Nanobody variants against a Pontosvirinae coil containing protein

The target was the coil containing protein from Pontosvirinae: MFPNKHNAVFAKKMCMMSVYQLECEVRVCERQLKLPFLRKDTYDWGPGVGKYHYSHKTRMALVKCIPMWAERILLIEDYLPMAKLMED

The starting nanobody, numbered sequentially along its chain, was: EVQLVESGGGLVQPGGSLRLSCAASGFTFSYYSMSWVRQAPGKGLEWIGRIFRGDLTIYNPSLKSLVTISRDNSKNTLYLQMNSLRAEDTATYYCAKRKTGSYSYYDSPENVYWGQGTTVTVSS

Co-folded model of the target and the binder:
């Protein structure tokens, strides 16, 4: 039932997280899912640094992580309605 | 119960565009990711993509340049915009909602609710 080892660990933690913390984790996952597809002109490391690019090798490594981040969002999706009810 | 009703299919010319709709009911639409899949005649299911609760989408890499998934949470409606259509895009298109407990981001038939489908035929 837990497709990725890191997400099996995360699933145990969800019961102890607030709705706010869970929504923050969703935003973390969404940011990670965007990384492999960033264009050169849309990524900014800061002033004077904003033109750095992922190498092809780095981009492919980020692509391999897509299933883990997407699966985490799906775990949160199943739990979030219960978490919201518990916080009233 | 979960109900999904696809619409907007029809006959289009090659190079044309079409927007499909999926009306959803029986669940709180804004809480869940939604997917599109398609099935060409005589072929297996092909996953198109998933849109998460916000505006984030992930796509089948082979289809990414051809399609755009969007949603309108106020209307409980999922959309699939298709451009530059080709004969190989002829298929029945289904929207899908993941069943609880299935965590693969690719959808499989046993793990989703799906509608009756809407048929798109690309022919001159």
């Amino acid at each position: 039932m837990f497709p990725n080892k890191h997400n099996a660990v995360f699933a145990k933690k969800m019961c102890m997280m607030s709705v706010y913390q869970l929504e923050c984790e969703v935003r973390v996952c969404e940011r990670q899912l965007k990384l492999p597809f960033l264009r050169k002109d849309t990524y900014d490391w800061g002033p004077g640094v904003g033109k750095y690019h992922y190498s092809h090798k780095t981009r492919m490594a980020l692509v391999k992580c897509i299933p883990m981040w997407a699966e985490r969002i799906l775990l949160i999706e199943d739990y979030l309605p219960m978490a919201k009810l518990m916080e009233d | 119960e979960v109900q999904l009703v696809e619409s907007g299919g029809g006959l289009v010319q090659p190079g044309g565009s079409l927007r499909l709709s999926c009306a959803a009911s029986g669940f709180t639409f804004s809480y869940y990711s939604m997917s599109w899949v398609r099935q060409a005649p005589g072929k297996g299911l092909e996953w198109i993509g998933r849109i998460f609760r916000g505006d984030l989408t992930i796509y089948n890499p082979s289809l990414k340049s051809l399609v755009t998934i969007s949603r309108d949470n106020s209307k409980n409606t999922l959309y699939l915009q298709m451009n530059s259509l080709r004969a190989e895009d002829t298929a029945t298109y289904y929207c899908a909602k993941r069943k609880t407990g299935s965590y693969s981001y690719y959808d499989s038939p046993e793990n989703v609710y799906w509608g009756q489908g809407t048929t798109v035929t690309v022919s001159s």

Every structure and effect on binding described here was predicted by computer, and none was measured.

Round 1 combined Ser33→Arg in the binder's CDR1 with Arg98→Gln in CDR3. Ser33 had hydrogen-bonded to target Glu77 through both backbone and side chain. Arg98 had formed salt bridges with target Glu77 and Asp78, while lying against Leu74 and hydrogen-bonding to its backbone. The predicted effect was strongly unfavorable for binding. The variant could not be placed reliably on the target, perhaps because both polar links to Glu77 were disturbed at once.

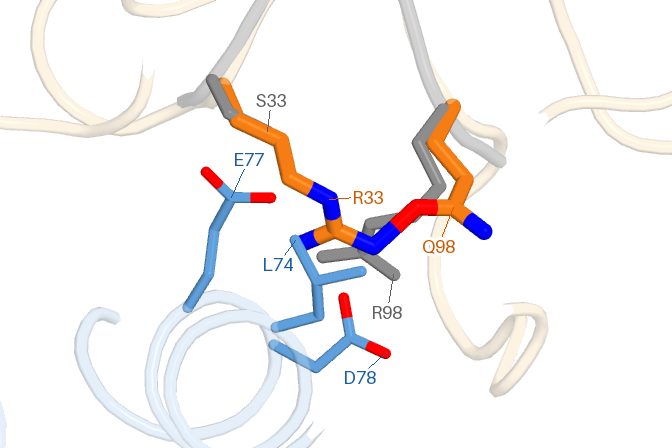
Ser33→Arg and Arg98→Gln are overlaid on the earlier pose, with old side chains gray, new ones orange, and target Leu74, Glu77 and Asp78 blue. Only one of the repeated predictions is pictured each time, with dashes for its possible hydrogen bonds; some don't hold up in repeat predictions, and the text doesn't count them.

Round 2 returned to the starting design, the incumbent or best so far, with Thr100→Pro at a CDR3 residue that rested on target Asp78. The mutation was modelled as binding-neutral and was not kept. Proline only grazed Asp78, suggesting that the threonine's packing contributed little.

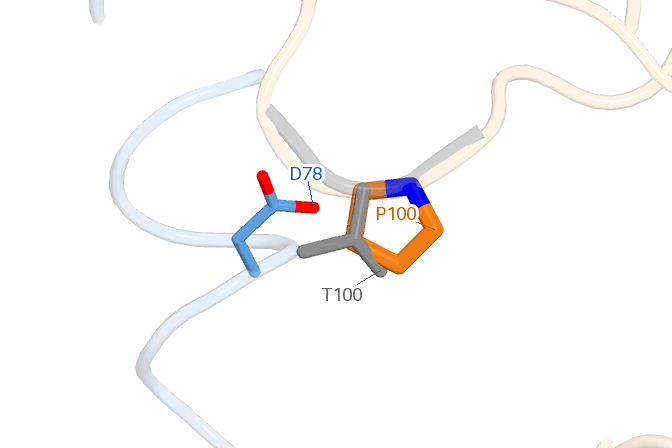
Thr100→Pro is shown with target Asp78.

Round 3 paired Tyr32→Arg in CDR1 with Arg53→Lys in CDR2. Tyr32 had leaned on target Glu77, while Arg53 formed a salt bridge with target Glu23 and sat near the positive Lys84. There was reason to expect binding neither stronger nor weaker, so the incumbent stayed. Arg32 kept the packing on Glu77, hydrogen-bonded to its backbone and paired with Asp78, whereas Lys53 lost Glu23 and remained near Lys84. The gain and loss may have cancelled.

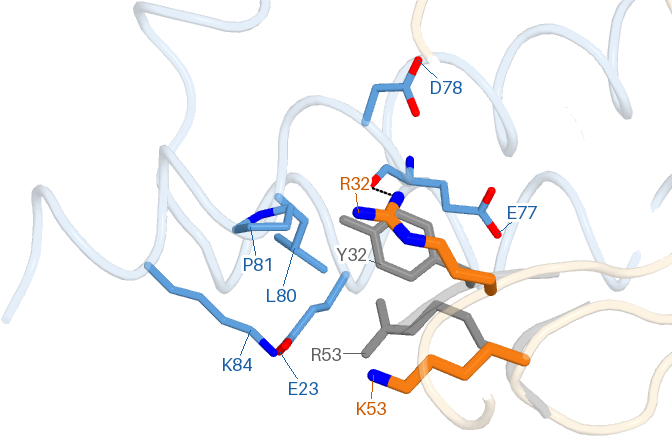
Tyr32→Arg and Arg53→Lys are shown with target Glu23, Glu77, Asp78 and Lys84.

Round 4 made Arg98→Leu and Gly101→Thr in CDR3. Both old residues had held target Asp78, the arginine by charge and the glycine through its backbone. Predicted binding was greatly weakened relative to the incumbent, with no dependable arrangement of the complex. Leucine cannot form salt bridges, a likely cause, although threonine may also have strained the loop.

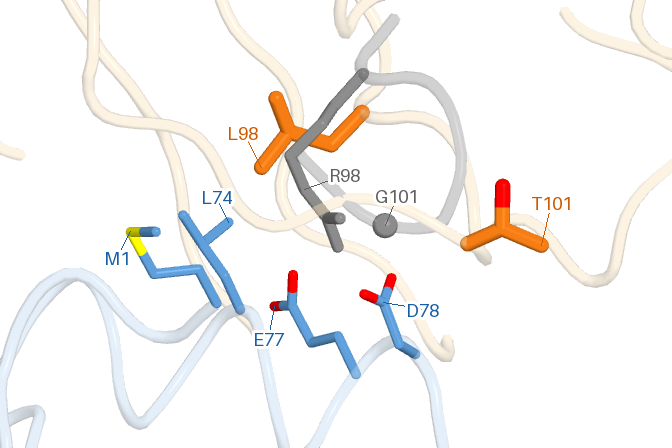
Arg98→Leu and Gly101→Thr are shown with target Leu74, Glu77 and Asp78.

Round 5 tried Arg98→Glu alone, reversing the charge that faced target Glu77 and Asp78. The computed effect on binding was highly unfavorable. No trustworthy contacts emerged, but a carboxylate beside two others would presumably be repelled.

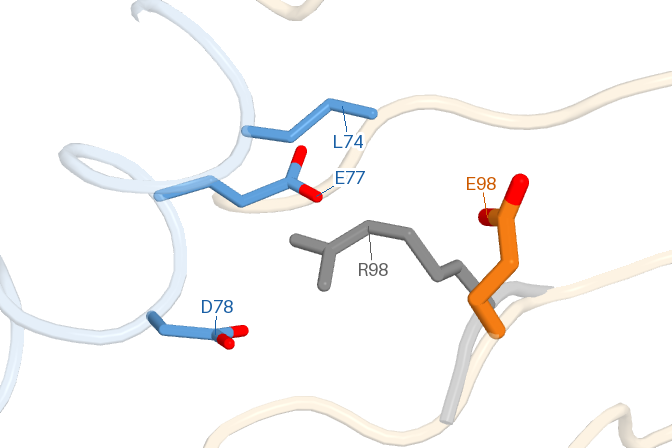
Arg98→Glu is overlaid on the earlier pose beside target Leu74, Glu77 and Asp78.

Round 6 put an aromatic ring in the same place, beside target Leu74 and the acidic pair, with Arg98→Tyr. This was a large predicted loss for binding, and the binder's position became uncertain. Tyrosine can pack and donate a hydrogen bond, so the site probably also needed arginine's charge and reach.

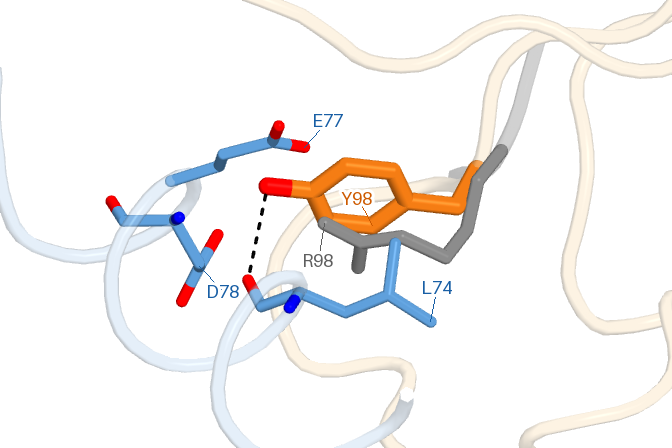
Arg98→Tyr is shown with target Leu74, Glu77 and Asp78.

Round 7 combined Leu56→Ala in CDR2 with Ser104→Asn in CDR3. Leu56 had lain against target Glu30, Leu33 and Lys34, while Ser104 only brushed target Leu74. There was reason to expect stronger binding, and this variant became the incumbent. Ala56 still touched Glu30 and Lys34, the backbones of Ala56 and binder Gly54 now hydrogen-bonded to Glu30, and binder Phe52 gained contact with it too. Asn104 remained peripheral. A shorter side chain may have let CDR2 settle against the helix, though neither mutation was tested alone.

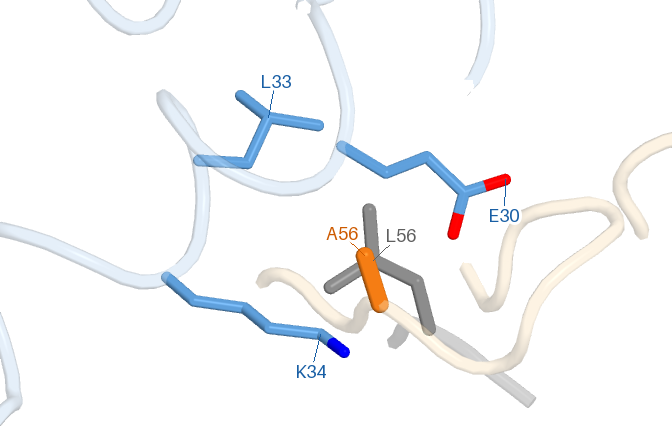
Leu56→Ala is shown with target Glu30, Leu33 and Lys34.

Round 8 enlarged that alanine, next to target Glu30 and Lys34, with Ala56→Val. Predicted binding was essentially unchanged relative to the incumbent, so alanine stayed. Valine reached target Leu33, but the position's backbone hydrogen bond to Glu30 disappeared, as did binder Phe52's contact with that glutamate. It looked like an even trade.

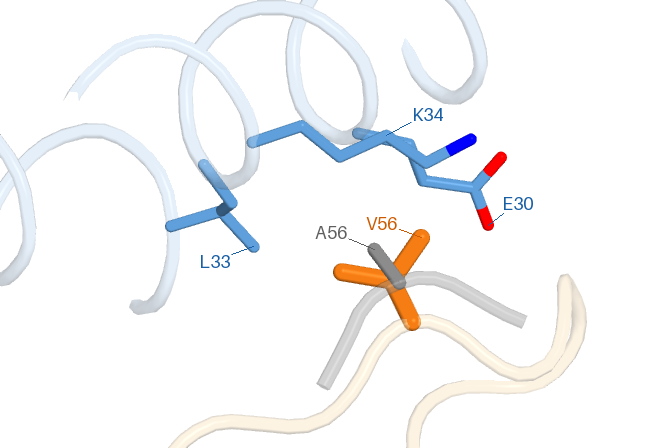
Ala56→Val is shown with target Glu30, Leu33 and Lys34.

Round 9 made Asp107→Gly at a CDR3 residue with no persistent target contact. The modelled effect was strongly unfavorable for binding, leaving no well-defined complex. The contacts did not explain this; possibly the aspartate supported the loop's shape, or glycine made it too flexible.

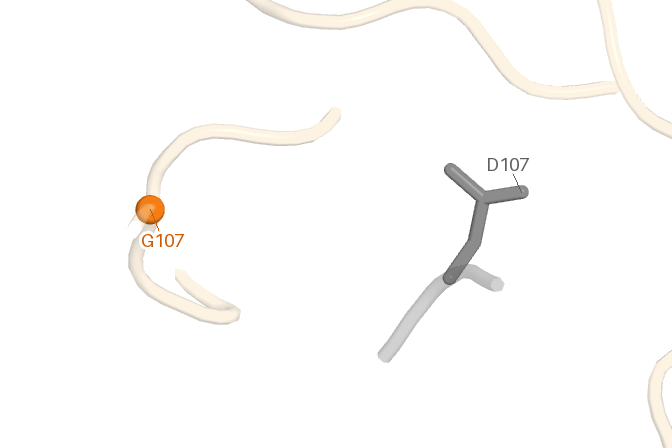
Asp107→Gly is overlaid on the earlier pose, with no target residue near enough to draw.

Round 10 tried Tyr103→Lys in CDR3. The tyrosine had covered target Glu71, Leu74, Leu75 and Asp78, and hydrogen-bonded to that aspartate. The mutation was binding-neutral in the prediction and was set aside. Lysine merely skimmed Glu71 and Leu74, so either the ring mattered less than its contacts suggested or a positive charge near this acidic surface compensated.

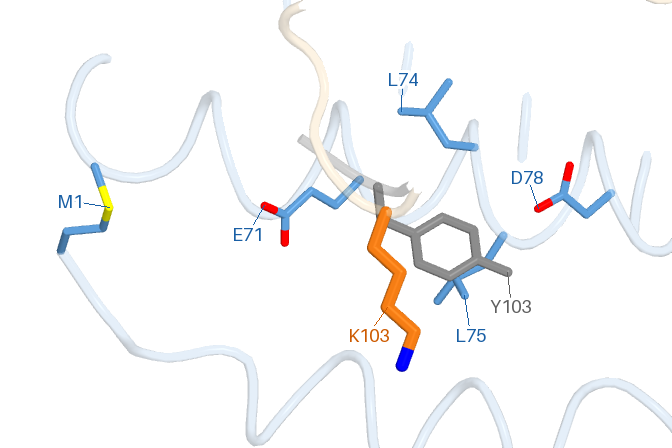
Tyr103→Lys is shown with target Glu71, Leu74, Leu75 and Asp78.

Round 11 joined Ser33→Arg to Ile58→Leu in CDR2. Ser33 had hydrogen-bonded to target Glu77, and Ile58 lay at the fringe of target Leu33, Ile66 and Ala70. There was reason to expect much weaker binding, and no credible pose was found. Crowding by arginine seemed likelier than harm from the conservative leucine, but the two were not separated.

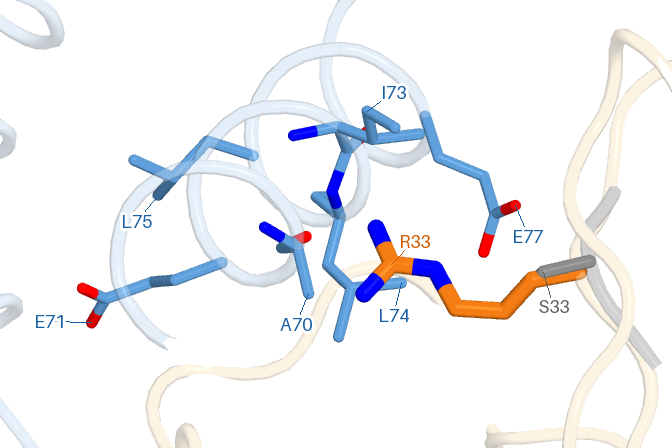
Ser33→Arg is overlaid on the earlier pose near target Ile73, Leu74 and Glu77.

Round 12 made Asp55→Gly in CDR2, where the aspartate had only glancing contact with target Glu30. Predicted binding improved relative to the incumbent, and the mutation was carried forward. The Gly55 backbone hydrogen-bonded to Glu30, and binder Arg50 came to rest on target Leu74. Removing a negative charge beside the glutamate probably helped, and glycine may have eased the turn that pointed backbone amides toward it.

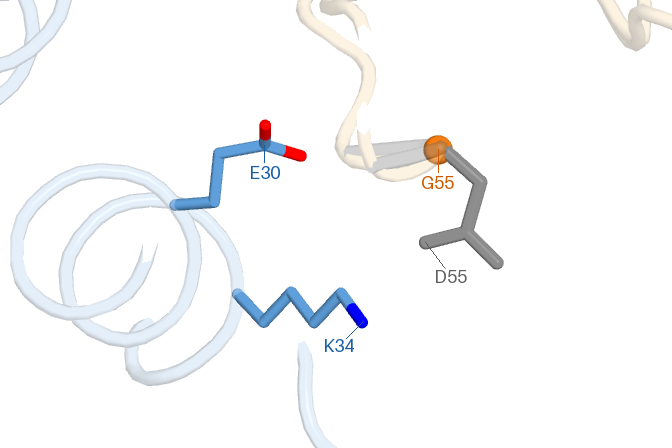
Asp55→Gly is shown with target Glu30 and Lys34.

Round 13 combined Phe52→Val in CDR2 with Arg98→Leu. Phe52 had nestled among target Glu30, Leu33, Ala70 and Ile73, while Arg98 held Leu74, Glu77 and Asp78. The computed effect was very unfavorable for binding, and the interface could not be resolved. Shrinking a hydrophobic anchor and removing the salt bridges could each have contributed.

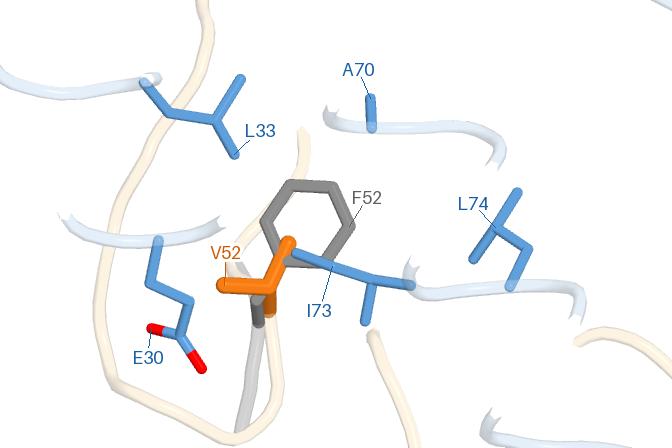
Phe52→Val is overlaid on the earlier pose among target Glu30, Leu33, Ala70 and Ile73.

Round 14 tried Tyr105→Ile in CDR3, where the ring by then packed only against target Pro67. The mutation was a predicted gain for binding and entered the incumbent. Isoleucine kept Pro67 and added target Ala70, Glu71 and Leu74. Its compact, branched shape apparently fitted along successive helical turns better than the long, flat tyrosine.

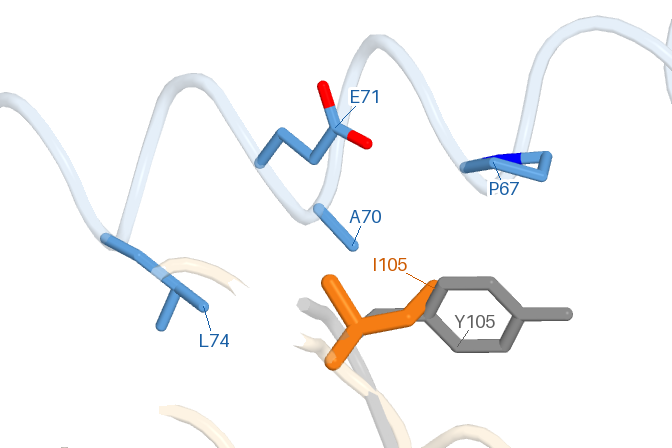
Tyr105→Ile is shown with target Pro67, Ala70, Glu71 and Leu74.

Round 15 paired Ser33→Gln with Ile58→Lys. The serine had held target Glu77, and the isoleucine now sat against target Leu33. There was reason to expect far weaker binding, with no settled placement of the binder. Glutamine may have been too long for the serine's niche, and lysine may have brought charge onto a nonpolar contact.

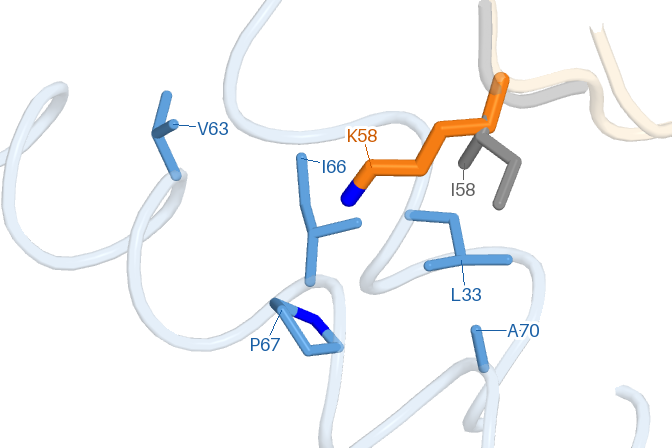
Ile58→Lys is overlaid on the earlier pose near target Leu33, Ile66 and Ala70.

Round 16 made Phe52→Lys alone, replacing the ring between target Glu30, Leu33, Ala70 and Ile73. Modelled binding was sharply weakened relative to the incumbent, and the lysine's contacts could not be assigned. Despite the nearby glutamate, this patch is mostly hydrophobic, and burying a charge there was probably costly.

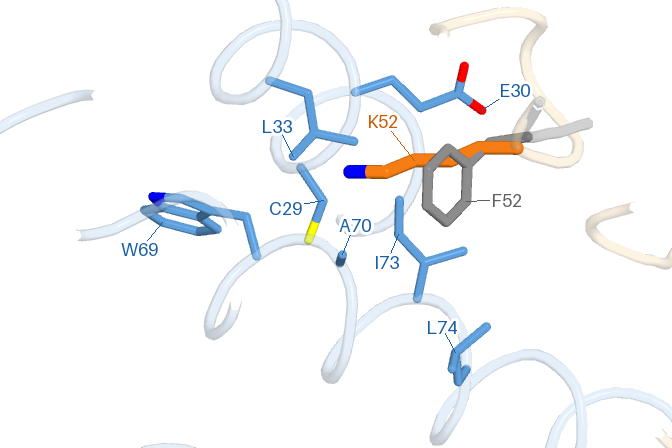
Phe52→Lys is overlaid on the earlier pose among target Glu30, Leu33, Ala70 and Ile73.

Round 17 introduced Arg98→Met and Ser102→Met in CDR3. Arg98 had bridged the target's acidic pair, whereas Ser102 scarcely reached target Leu74. The predicted effect was heavily unfavorable for binding, and the pose was unreliable. Methionine is long but uncharged, so the result fitted the other replacements of Arg98, though Met102 might have shared the blame.

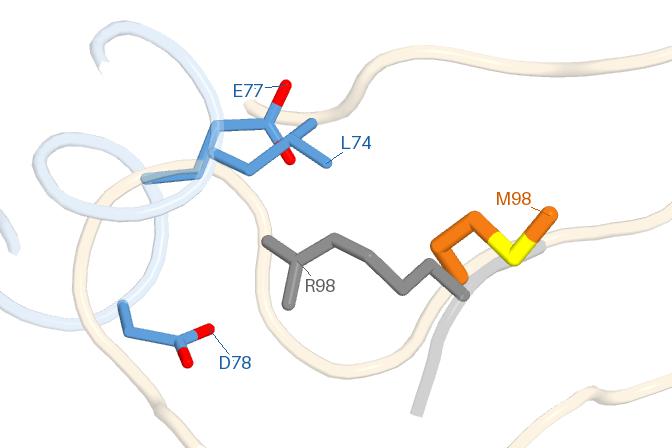
Arg98→Met is overlaid on the earlier pose beside target Leu74, Glu77 and Asp78.

Round 18 combined Arg50→Ser and Phe52→Arg in CDR2. Arg50 had only light contact with target Leu74 at this stage, while Phe52 filled the patch around target Leu33, Ala70 and Ile73. The pair was a major computed loss for binding and gave no convincing complex. Charge in place of the ring was again the likely trouble, with the serine's part unknown.

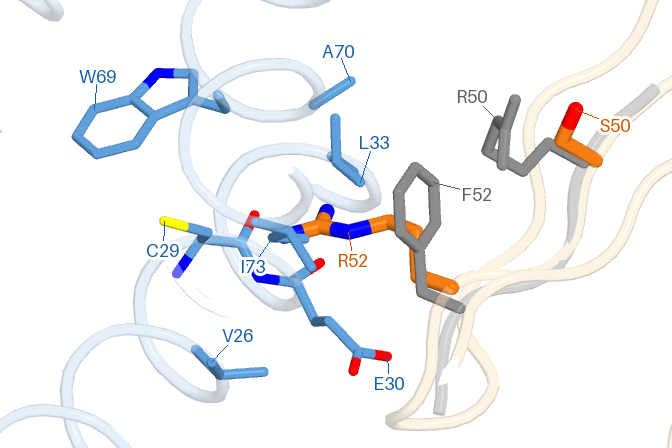
Arg50→Ser and Phe52→Arg are overlaid on the earlier pose near target Glu30, Leu33, Ala70 and Ile73.

Round 19 tried Ser33→Asn alone, at the serine hydrogen-bonded to target Glu77. There was reason to expect much weaker binding, and no firm geometry emerged. Since even this modestly larger polar residue fared badly, the site probably depended on serine's small size and precisely placed hydroxyl.

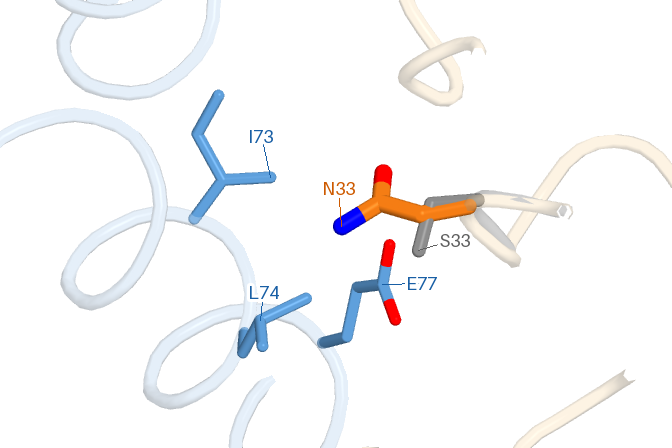
Ser33→Asn is overlaid on the earlier pose near target Ile73, Leu74 and Glu77.

The best design overall was the incumbent from round 14, carrying Asp55→Gly, Leu56→Ala, Ser104→Asn and Tyr105→Ile. Its interface was modelled with confidence, and its predicted binding was far better than that of the starting nanobody.

Its sequence was: EVQLVESGGGLVQPGGSLRLSCAASGFTFSYYSMSWVRQAPGKGLEWIGRIFRGGATIYNPSLKSLVTISRDNSKNTLYLQMNSLRAEDTATYYCAKRKTGSYNIYDSPENVYWGQGTTVTVSS

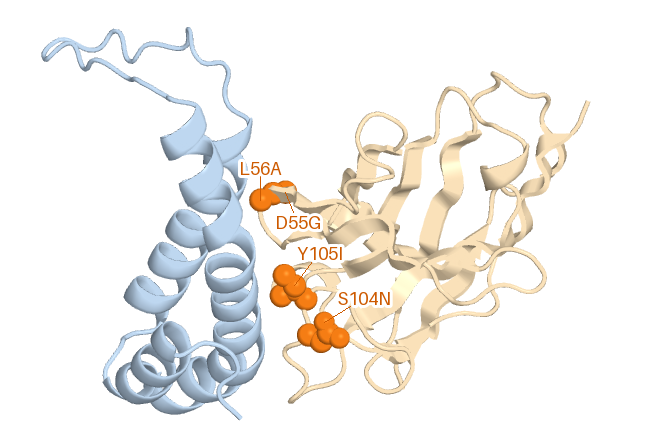
The final complex is shown with the target pale blue, the binder pale orange, and side chains that differ from the start as orange spheres.

The predictions favored a binder with three anchors on this helical surface: arginine at 98 to pair with target Glu77 and Asp78, a small serine at 33 to hydrogen-bond to Glu77, and phenylalanine at 52 against target Leu33, Ala70 and Ile73. Around these, they preferred a compact, uncharged CDR2 turn offering its backbone to target Glu30, with glycine at 55 and alanine or valine at 56. At binder position 105, they favored a branched aliphatic side chain lying between target Pro67 and Leu74.

They argued against larger residues at binder position 33, positive charge at 52, an acid at 55, neutral or acidic replacements at 98, and glycine at 107 despite its lack of steady contact. Binder positions 100 and 103, and 32 and 53 changed together, tolerated the mutations tried without a predicted benefit.